User: What surface of the target, a CAP domain-containing protein, does this nanobody cover?

Target: MWSCKLEAAAESHSQDMAANDYFSHTGPNGAGIEQRVDNQDYVWQAVGENIAAGHTSVSAMVGGWLESPGHCRHIMNDTFTEMGMAKAEDSESRYSTYWTQTLGNPR

Starting binder: QVQLQESGGGLVQAGGSLRLSCAASGRTDSIRTMGWFRQAPGKEREFVAAILLSDGRSYDADSVKGRFAISRDNAKNTVYLQMNSLKPEDTAVYYCAASELFLSTGRESFFDYWGQGTQVTVSS

Backbone model:
């Protein structure tokens, strides 16, 4: 199921990665997924995150995640019942496109 | 694979204190949440407390709130359960548990790895 709150958390992270030219689950100030979803008032029992960079289509990006064991485990994990996803672009950044998928099980 | 080893259990008088330790070994870089459950004779296993290894936020069951405190030492891959003001009702086998997920719940099914348990007995 799609969650607008998880989408907003994903968008915030993708935009931060693009604007500050980094590729990591942890932002420059140490912020992680738990803070990002809290900032969107998402009340959760479980959360997880996948990130990708350099892809220009959703299908190519998801395909790359499904071929990666760590990312695939998050996608296939039946604990998560909700998700959101967002892309950000910055032509001045190393990878140009940044994707975040945020997965959740709400309270 | 991740292995969890509990220590610190034992016999204690009501009103006393104990500190449990749980050391994680193996592929610990994927662990996000660690915590404790307990099972008294004839009862279902119940959640006690857990901590996020990333930022140290913690959460606990109402039955132990204010009496037990969970903490972590990431350098040692170890979490601790400080148990104060112990009551006979706290008598149980205490299990360390760990999850690859960021959790804010004590649902048993969300924890992937389990220790063998350590006995805590509180005498009246």
């Amino acid at each position: 199921m799609w969650s607008c709150k998880l989408e907003a958390a994903a968008e915030s992270h993708s935009q931060d990665m693009a604007a500050n030219d980094y590729f990591s689950h942890t932002g420059p100030n140490g912020a992680g997924i738990e803070q990002r979803v809290d900032n969107q008032d998402y009340v959760w029992q479980a959360v997880g995150e996948n990130i990708a960079a350099g892809h220009t289509s959703v299908s190519a990006m998801v395909g790359g995640w499904l071929e990666s064991p760590g990312h695939c485990r998050h996608i296939m994990n039946d604990t998560f019942t909700e998700m959101g996803m967002a892309k950000a672009e910055d032509s001045e950044s190393r990878y140009s496109t940044y994707w975040t998928q945020t997965l959740g099980n709400p309270r | 694979q991740v292995q969890l080893q509990e220590s610190g259990g034992g016999l204690v008088q009501a009103g006393g204190s104990l500190r449990l330790s749980c050391a994680a070994s193996g592929r610990t870089d994927s662990i996000r949440t660690m915590g404790w459950f307990r099972q008294a004779p004839g009862k279902e296993r119940e959640f006690v407390a857990a901590i996020l290894l990333s930022d140290g936020r913690s959460y606990d069951a109402d039955s132990v709130k204010g009496r037990f405190a969970i903490s972590r030492d990431n350098a040692k891959n170890t979490v601790y359960l400080q148990m104060n003001s112990l009551k006979p009702e706290d008598t149980a086998v205490y299990y360390c548990a760990a999850s690859e997920l960021f959790l804010s719940t004590g649902r048993e099914s969300f924890f992937d790895y389990w220790g063998q348990g350590t006995q805590v007995t509180v005498s009246s």

Reply: It covers an exposed strand and the helix and loops beside it. With each chain numbered sequentially, the binder's CDR3 runs along target W44 to V47 and reaches T79, F80 and R107, while CDR2 faces the acidic helix residues E34 and D38. All structures and binding effects here come from computation rather than measurement. Each mutant is compared with the reference, the best design so far.

User: True or false: L101W is predicted to cost the binder some binding.

Reply: True, predicted binding drops. In CDR3, L101 rests against target T79 and F80. The tryptophan mutant cannot be placed reliably, perhaps because the large ring does not fit there.

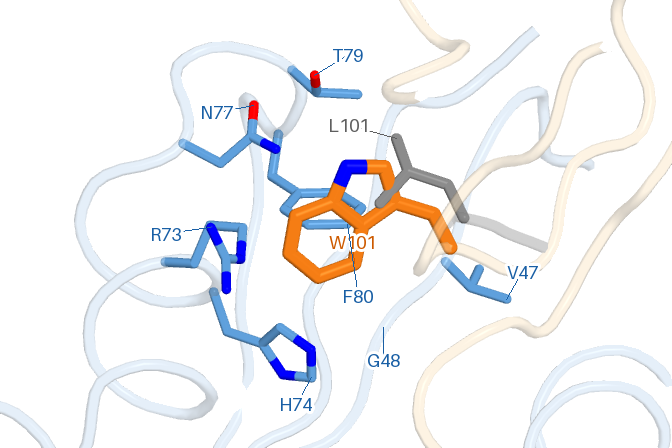
L101W near target T79 and F80, with the old side chain in gray, the new one in orange and target residues in blue. Dashes in these pictures mark polar contacts in a single prediction; a bond that most other predictions lack is treated as absent in the text.

User: Is predicted binding enhanced by L103W?

Reply: No, it is greatly diminished. The binder's L103 lies against A46 on the target strand. With tryptophan the binding mode becomes uncertain, which suggests little room for extra bulk despite alanine's small size.

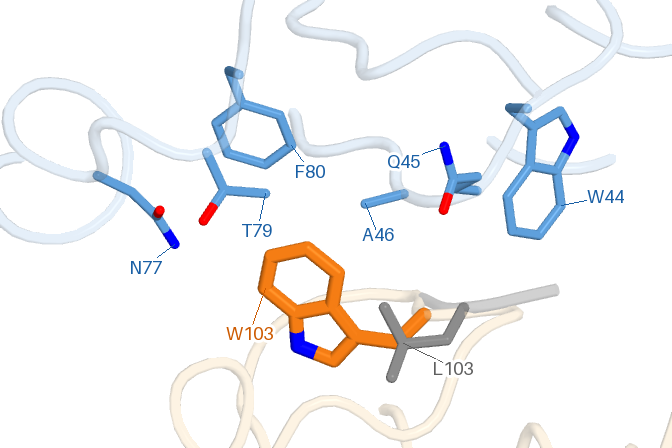
L103W beside target W44, Q45 and A46.

User: Is the binder expected to bind better with L101R?

Reply: No, worse. Arginine keeps leucine's contacts with target T79 and F80 and adds hydrogen bonds to N77 and T79. The contacts alone don't explain the loss, though confining a flexible, charged side chain may cost more than those bonds return.

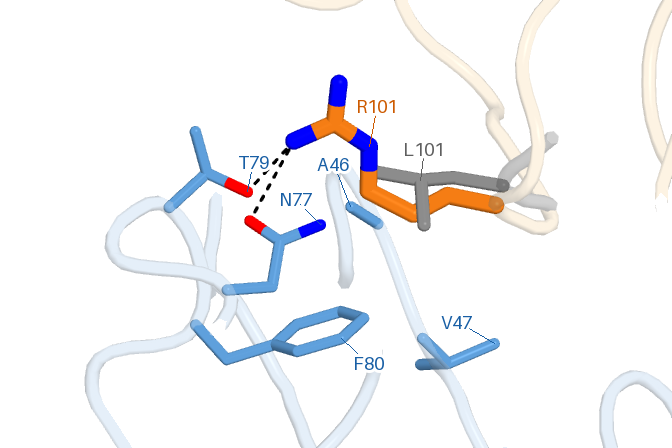
L101R with target N77, T79 and F80.

User: Is modelled binding lower or higher after F110G?

Reply: Much lower. The ring of F110, in CDR3, leans on target T79, and the glycine mutant has no dependable pose. Glycine removes that nonpolar surface and may also loosen the loop.

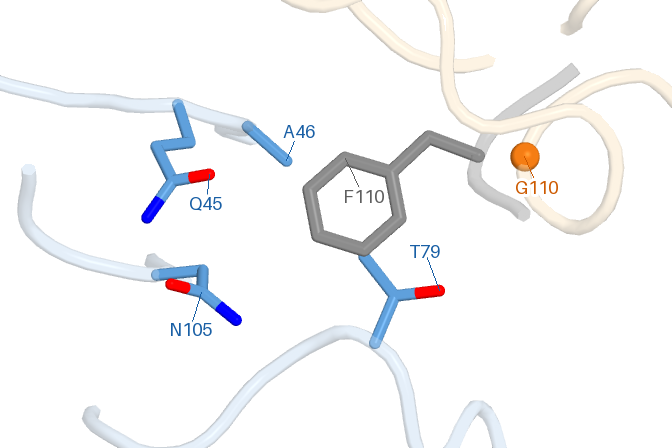
F110G near target A46 and T79.

User: Is R57N/F110Y a predicted improvement or a regression?

Reply: A large regression. In the reference, CDR2's R57 lies against target E34 and forms a salt bridge with D38, while F110 touches T79. Asparagine removes the charge and tyrosine adds a hydroxyl, but the mutant's placement is uncertain and the blame can't be divided.

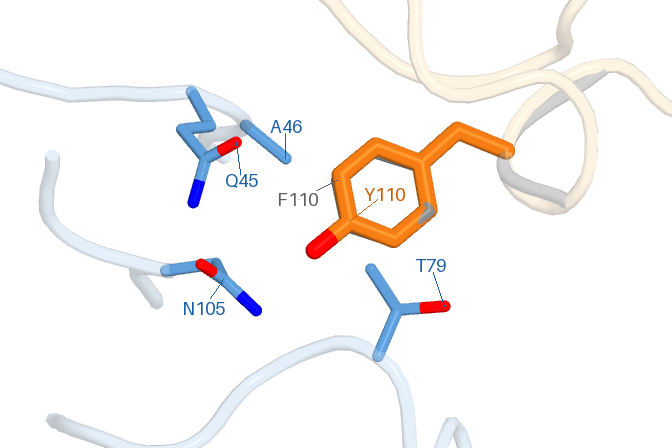
F110Y near target A46 and T79, with the mutant laid onto the reference's pose.

User: True or false: R57K/L101R would weaken predicted binding.

Reply: True, and severely. These edits alter both the salt bridge to target D38 and the contact with T79 and F80, and no trustworthy complex emerges. L101R is already unfavorable alone, but this pair doesn't reveal what lysine contributes.

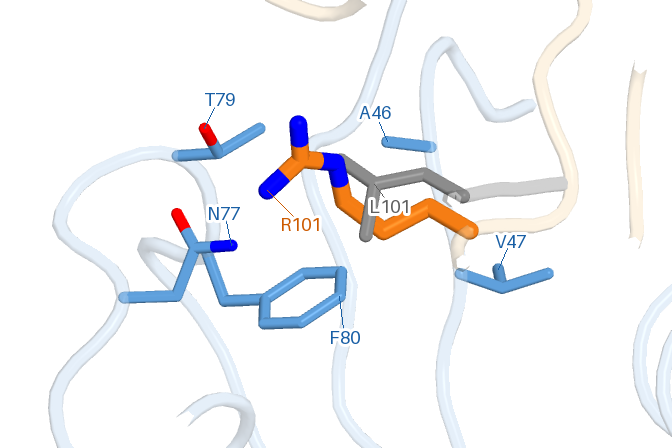
L101R, from the paired mutant, near target N77, T79 and F80.

User: Does R57K alone enhance computed binding?

Reply: No, it diminishes it sharply, leaving the pose in doubt. Lysine keeps the positive charge, so charge is apparently not enough. Arginine's reach and flat guanidinium group probably suit target D38 and neighboring E34 better.

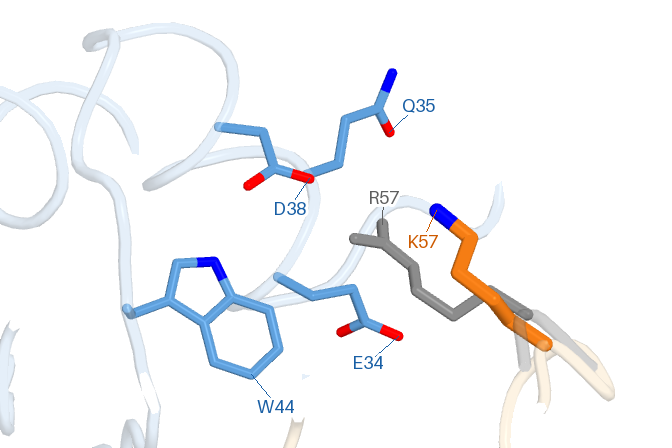
R57K facing target E34 and D38.

User: Does the binder do better in the predictions with F110N?

Reply: No, worse, though the drop is smaller than with glycine. A small polar amide replaces the ring that meets target T79, and the new contacts are uncertain. Both substitutions suggest that a large nonpolar side chain is useful here.

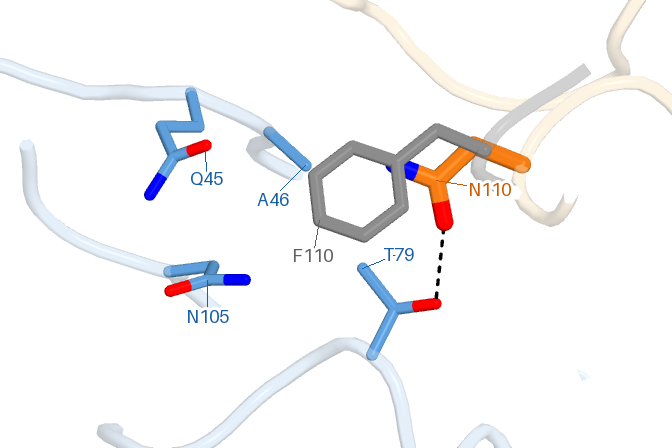
F110N near target A46 and T79.

User: Is expected binding lower or higher after S104P?

Reply: Far lower. S104 in CDR3 touches target W44 and hydrogen bonds to its backbone, pairs backbone to backbone with Q45, and bonds to R107. Proline has neither a hydroxyl nor a backbone NH, which plausibly explains why no settled pose is found.

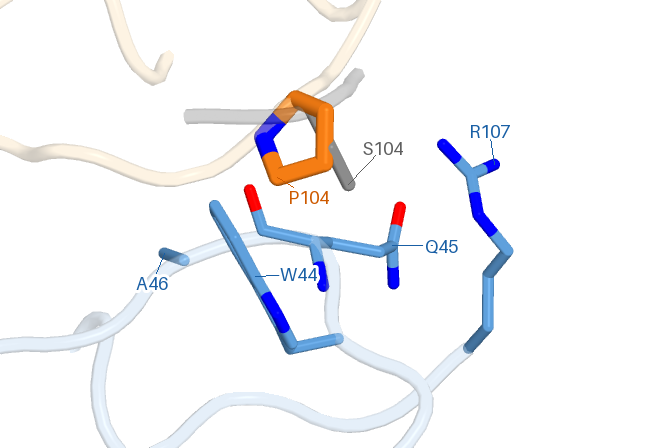
S104P by target W44, Q45 and R107, with the mutant laid onto the reference's pose.

User: Does L52I/T105I come out as an improvement or a regression?

Reply: A large predicted regression. L52 in CDR2 only grazes target W44, while T105 in CDR3 lies against Q45 and hydrogen bonds to it. Isoleucine cannot make that bond, but with no reliable pose and both edits present, the cause stays open.

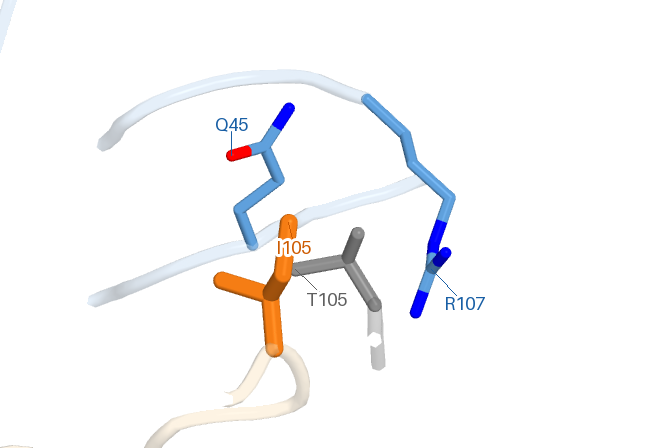
T105I near target Q45 and R107.

User: True or false: L101I/S104T would cost the binder some predicted binding.

Reply: False; it gains predicted binding and becomes the reference. I101 keeps the contact with target F80 and trades T79 for H74. T104 preserves serine's interactions with W44, Q45 and R107, while the binder's R57 stops packing against E34. Both new residues branch at the beta carbon and might steady an extended loop, but neither can be credited separately.

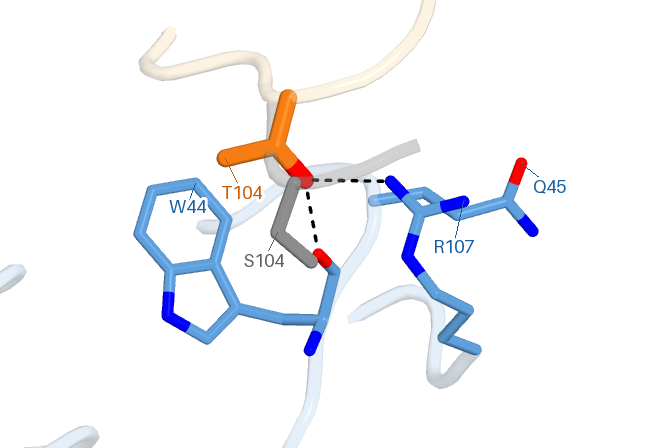
S104T with target W44, Q45 and R107.

User: Is modelled binding enhanced by F102Q?

Reply: Yes, enhanced, and the edit is carried forward. F102, in CDR3, sits among target I33, E34, W44 and V47. Glutamine loses the packing against V47 but keeps the backbone hydrogen bond to it and the other contacts. No new bond explains the gain; a polar tip may simply be more comfortable beside E34.

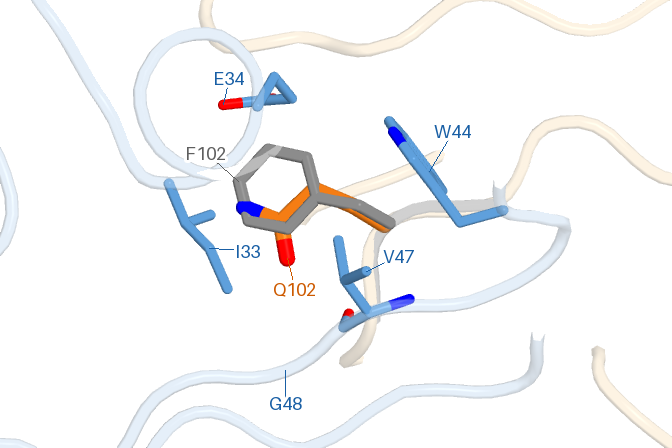
F102Q among target I33, E34, W44 and V47.

User: Is the binder predicted to bind better with Q102V/F110P?

Reply: No, far worse, and its position on the target is unresolved. Valine shortens the side chain that reaches target I33, E34 and W44. Proline constrains the backbone and removes a ring that now touches both A46 and T79. Either edit could be responsible.

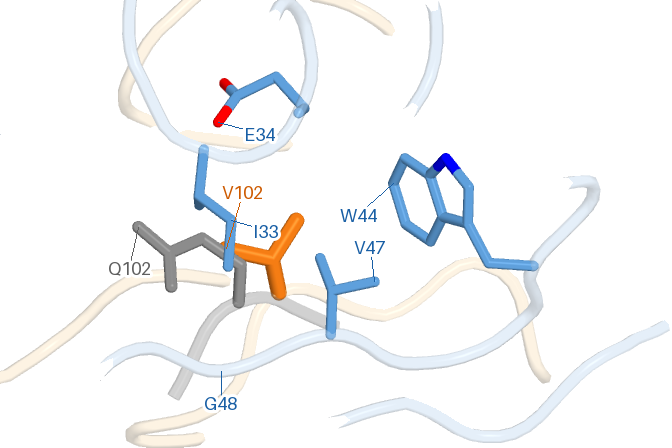
Q102V among target I33, E34, W44 and V47.

User: Is computed binding lower or higher after Q102Y?

Reply: Neither; it is essentially the same, so glutamine stays. Tyrosine keeps glutamine's contacts and restores packing against target V47. Since both fare better than phenylalanine, this site may prefer a side chain long enough to pack but ending in a polar group.

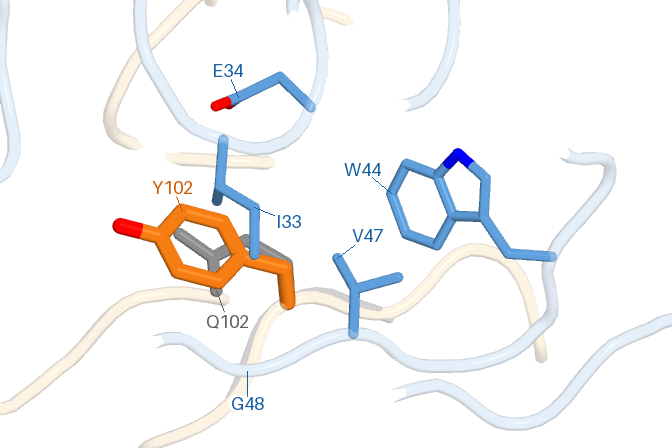
Q102Y among target I33, E34, W44 and V47.

User: In predicted binding, is S54N an improvement or a regression?

Reply: An improvement, making it the new reference. Asparagine at this CDR2 position hydrogen bonds to target E34, as serine does. Nearby, the binder's L52 now packs against W44 and its D55 against E34, so the benefit may come from a closer fit of the whole loop.

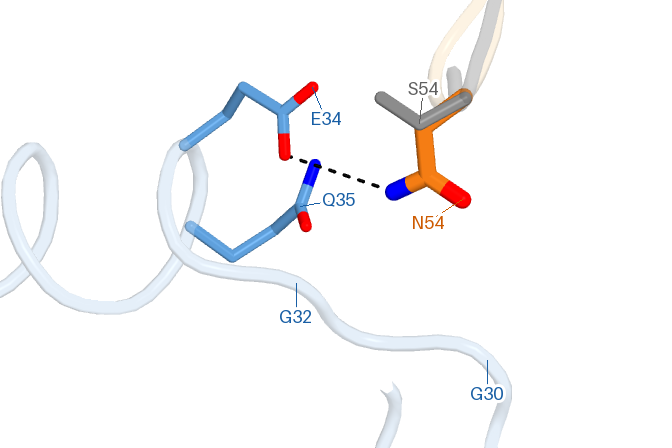
S54N near target G32, E34 and Q35.

User: True or false: R57Y is expected to lose binding.

Reply: True, the predicted loss is large. Tyrosine cannot replace the salt bridge to target D38, and the mutant has no convincing placement. Taken with the lysine result, this points to a need for arginine's shape as well as its charge.

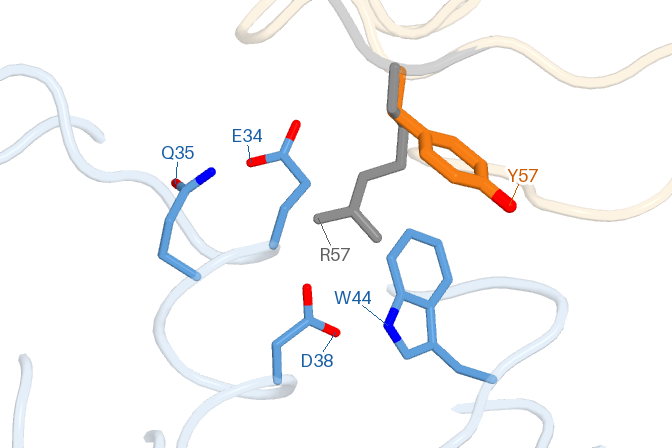
R57Y facing target E34 and D38, with the mutant laid onto the reference's pose.

User: Does S99N/Y113N enhance predicted binding?

Reply: No, it falls steeply and the pose becomes unreliable. In CDR3, S99 only brushes target H74, and Y113 only brushes G70. Such light contacts don't explain the loss. One or both residues may help hold the loop in shape.

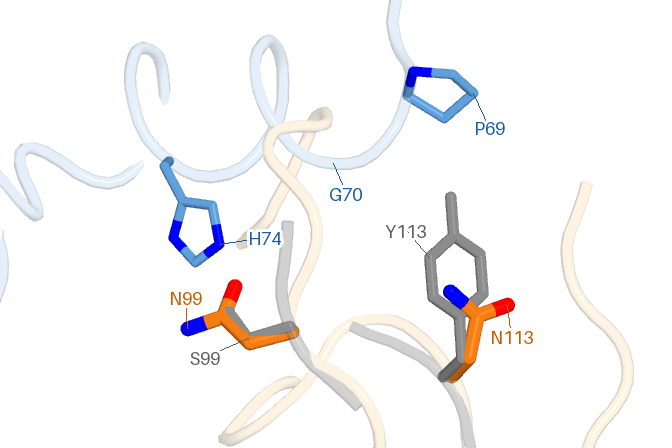
S99N/Y113N near target P69, G70 and H74, with the mutant laid onto the reference's pose.

User: Is binding modelled to be better with N54K?

Reply: No, worse. Lysine might seem a natural partner for target E34, yet it gives up asparagine's hydrogen bond to that residue and lies against T26 instead. It is probably too long to engage E34 from this position.

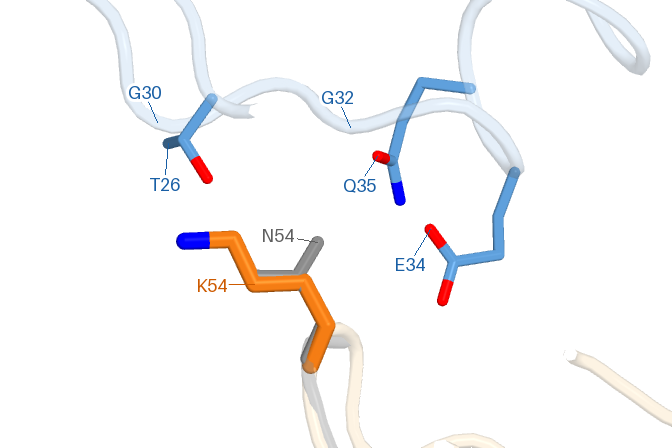
N54K with target T26, E34 and Q35.

User: Which design is best overall?

Reply: The one carrying S54N/L101I/F102Q/S104T. It is predicted to bind far better than the starting nanobody, and its interface is modelled with confidence.

Final binder: QVQLQESGGGLVQAGGSLRLSCAASGRTDSIRTMGWFRQAPGKEREFVAAILLNDGRSYDADSVKGRFAISRDNAKNTVYLQMNSLKPEDTAVYYCAASEIQLTTGRESFFDYWGQGTQVTVSS

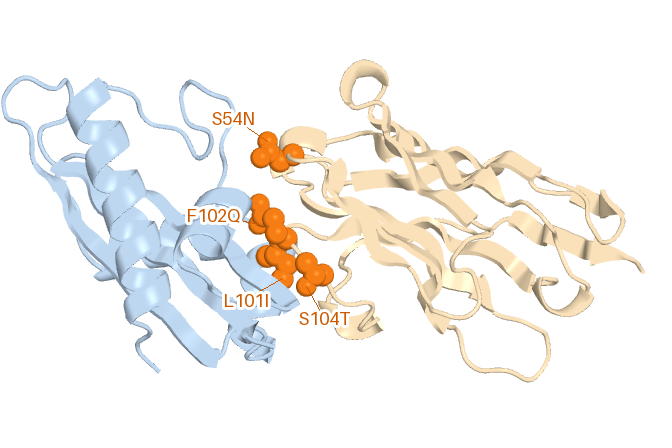
The final complex, with the target in pale blue, the binder in pale orange and side chains that differ from the start as orange spheres.

User: What does this target want from a binder?

Reply: The predictions favor a CDR3 that follows the target strand, with backbone hydrogen bonds from binder 102 to V47 and from binder 104 to Q45. Position 102 does best with glutamine or tyrosine against target I33, E34, W44 and V47. Position 104 suits a small hydroxyl side chain near W44 and R107. Medium aliphatic residues fit at 101, against target H74 and F80, and at 103, against A46, while phenylalanine at 110 covers A46 and T79.

On the acidic helix, the predictions favor arginine at binder 57 for target D38 and a short, neutral hydrogen bond donor at 54, preferably asparagine, for E34. In the final model, the binder's E100 also bonds to target S68, G70 and H71, and its D112 pairs with R73 and bonds to H74, although no mutant tests either position.

The predictions argue against tryptophan at 101 or 103, arginine at 101, proline at 104, glycine or asparagine at 110, lysine at 54, and replacing R57. L52I/T105I, S99N/Y113N and Q102V/F110P are also unfavorable, though only as pairs, since their individual effects are unknown.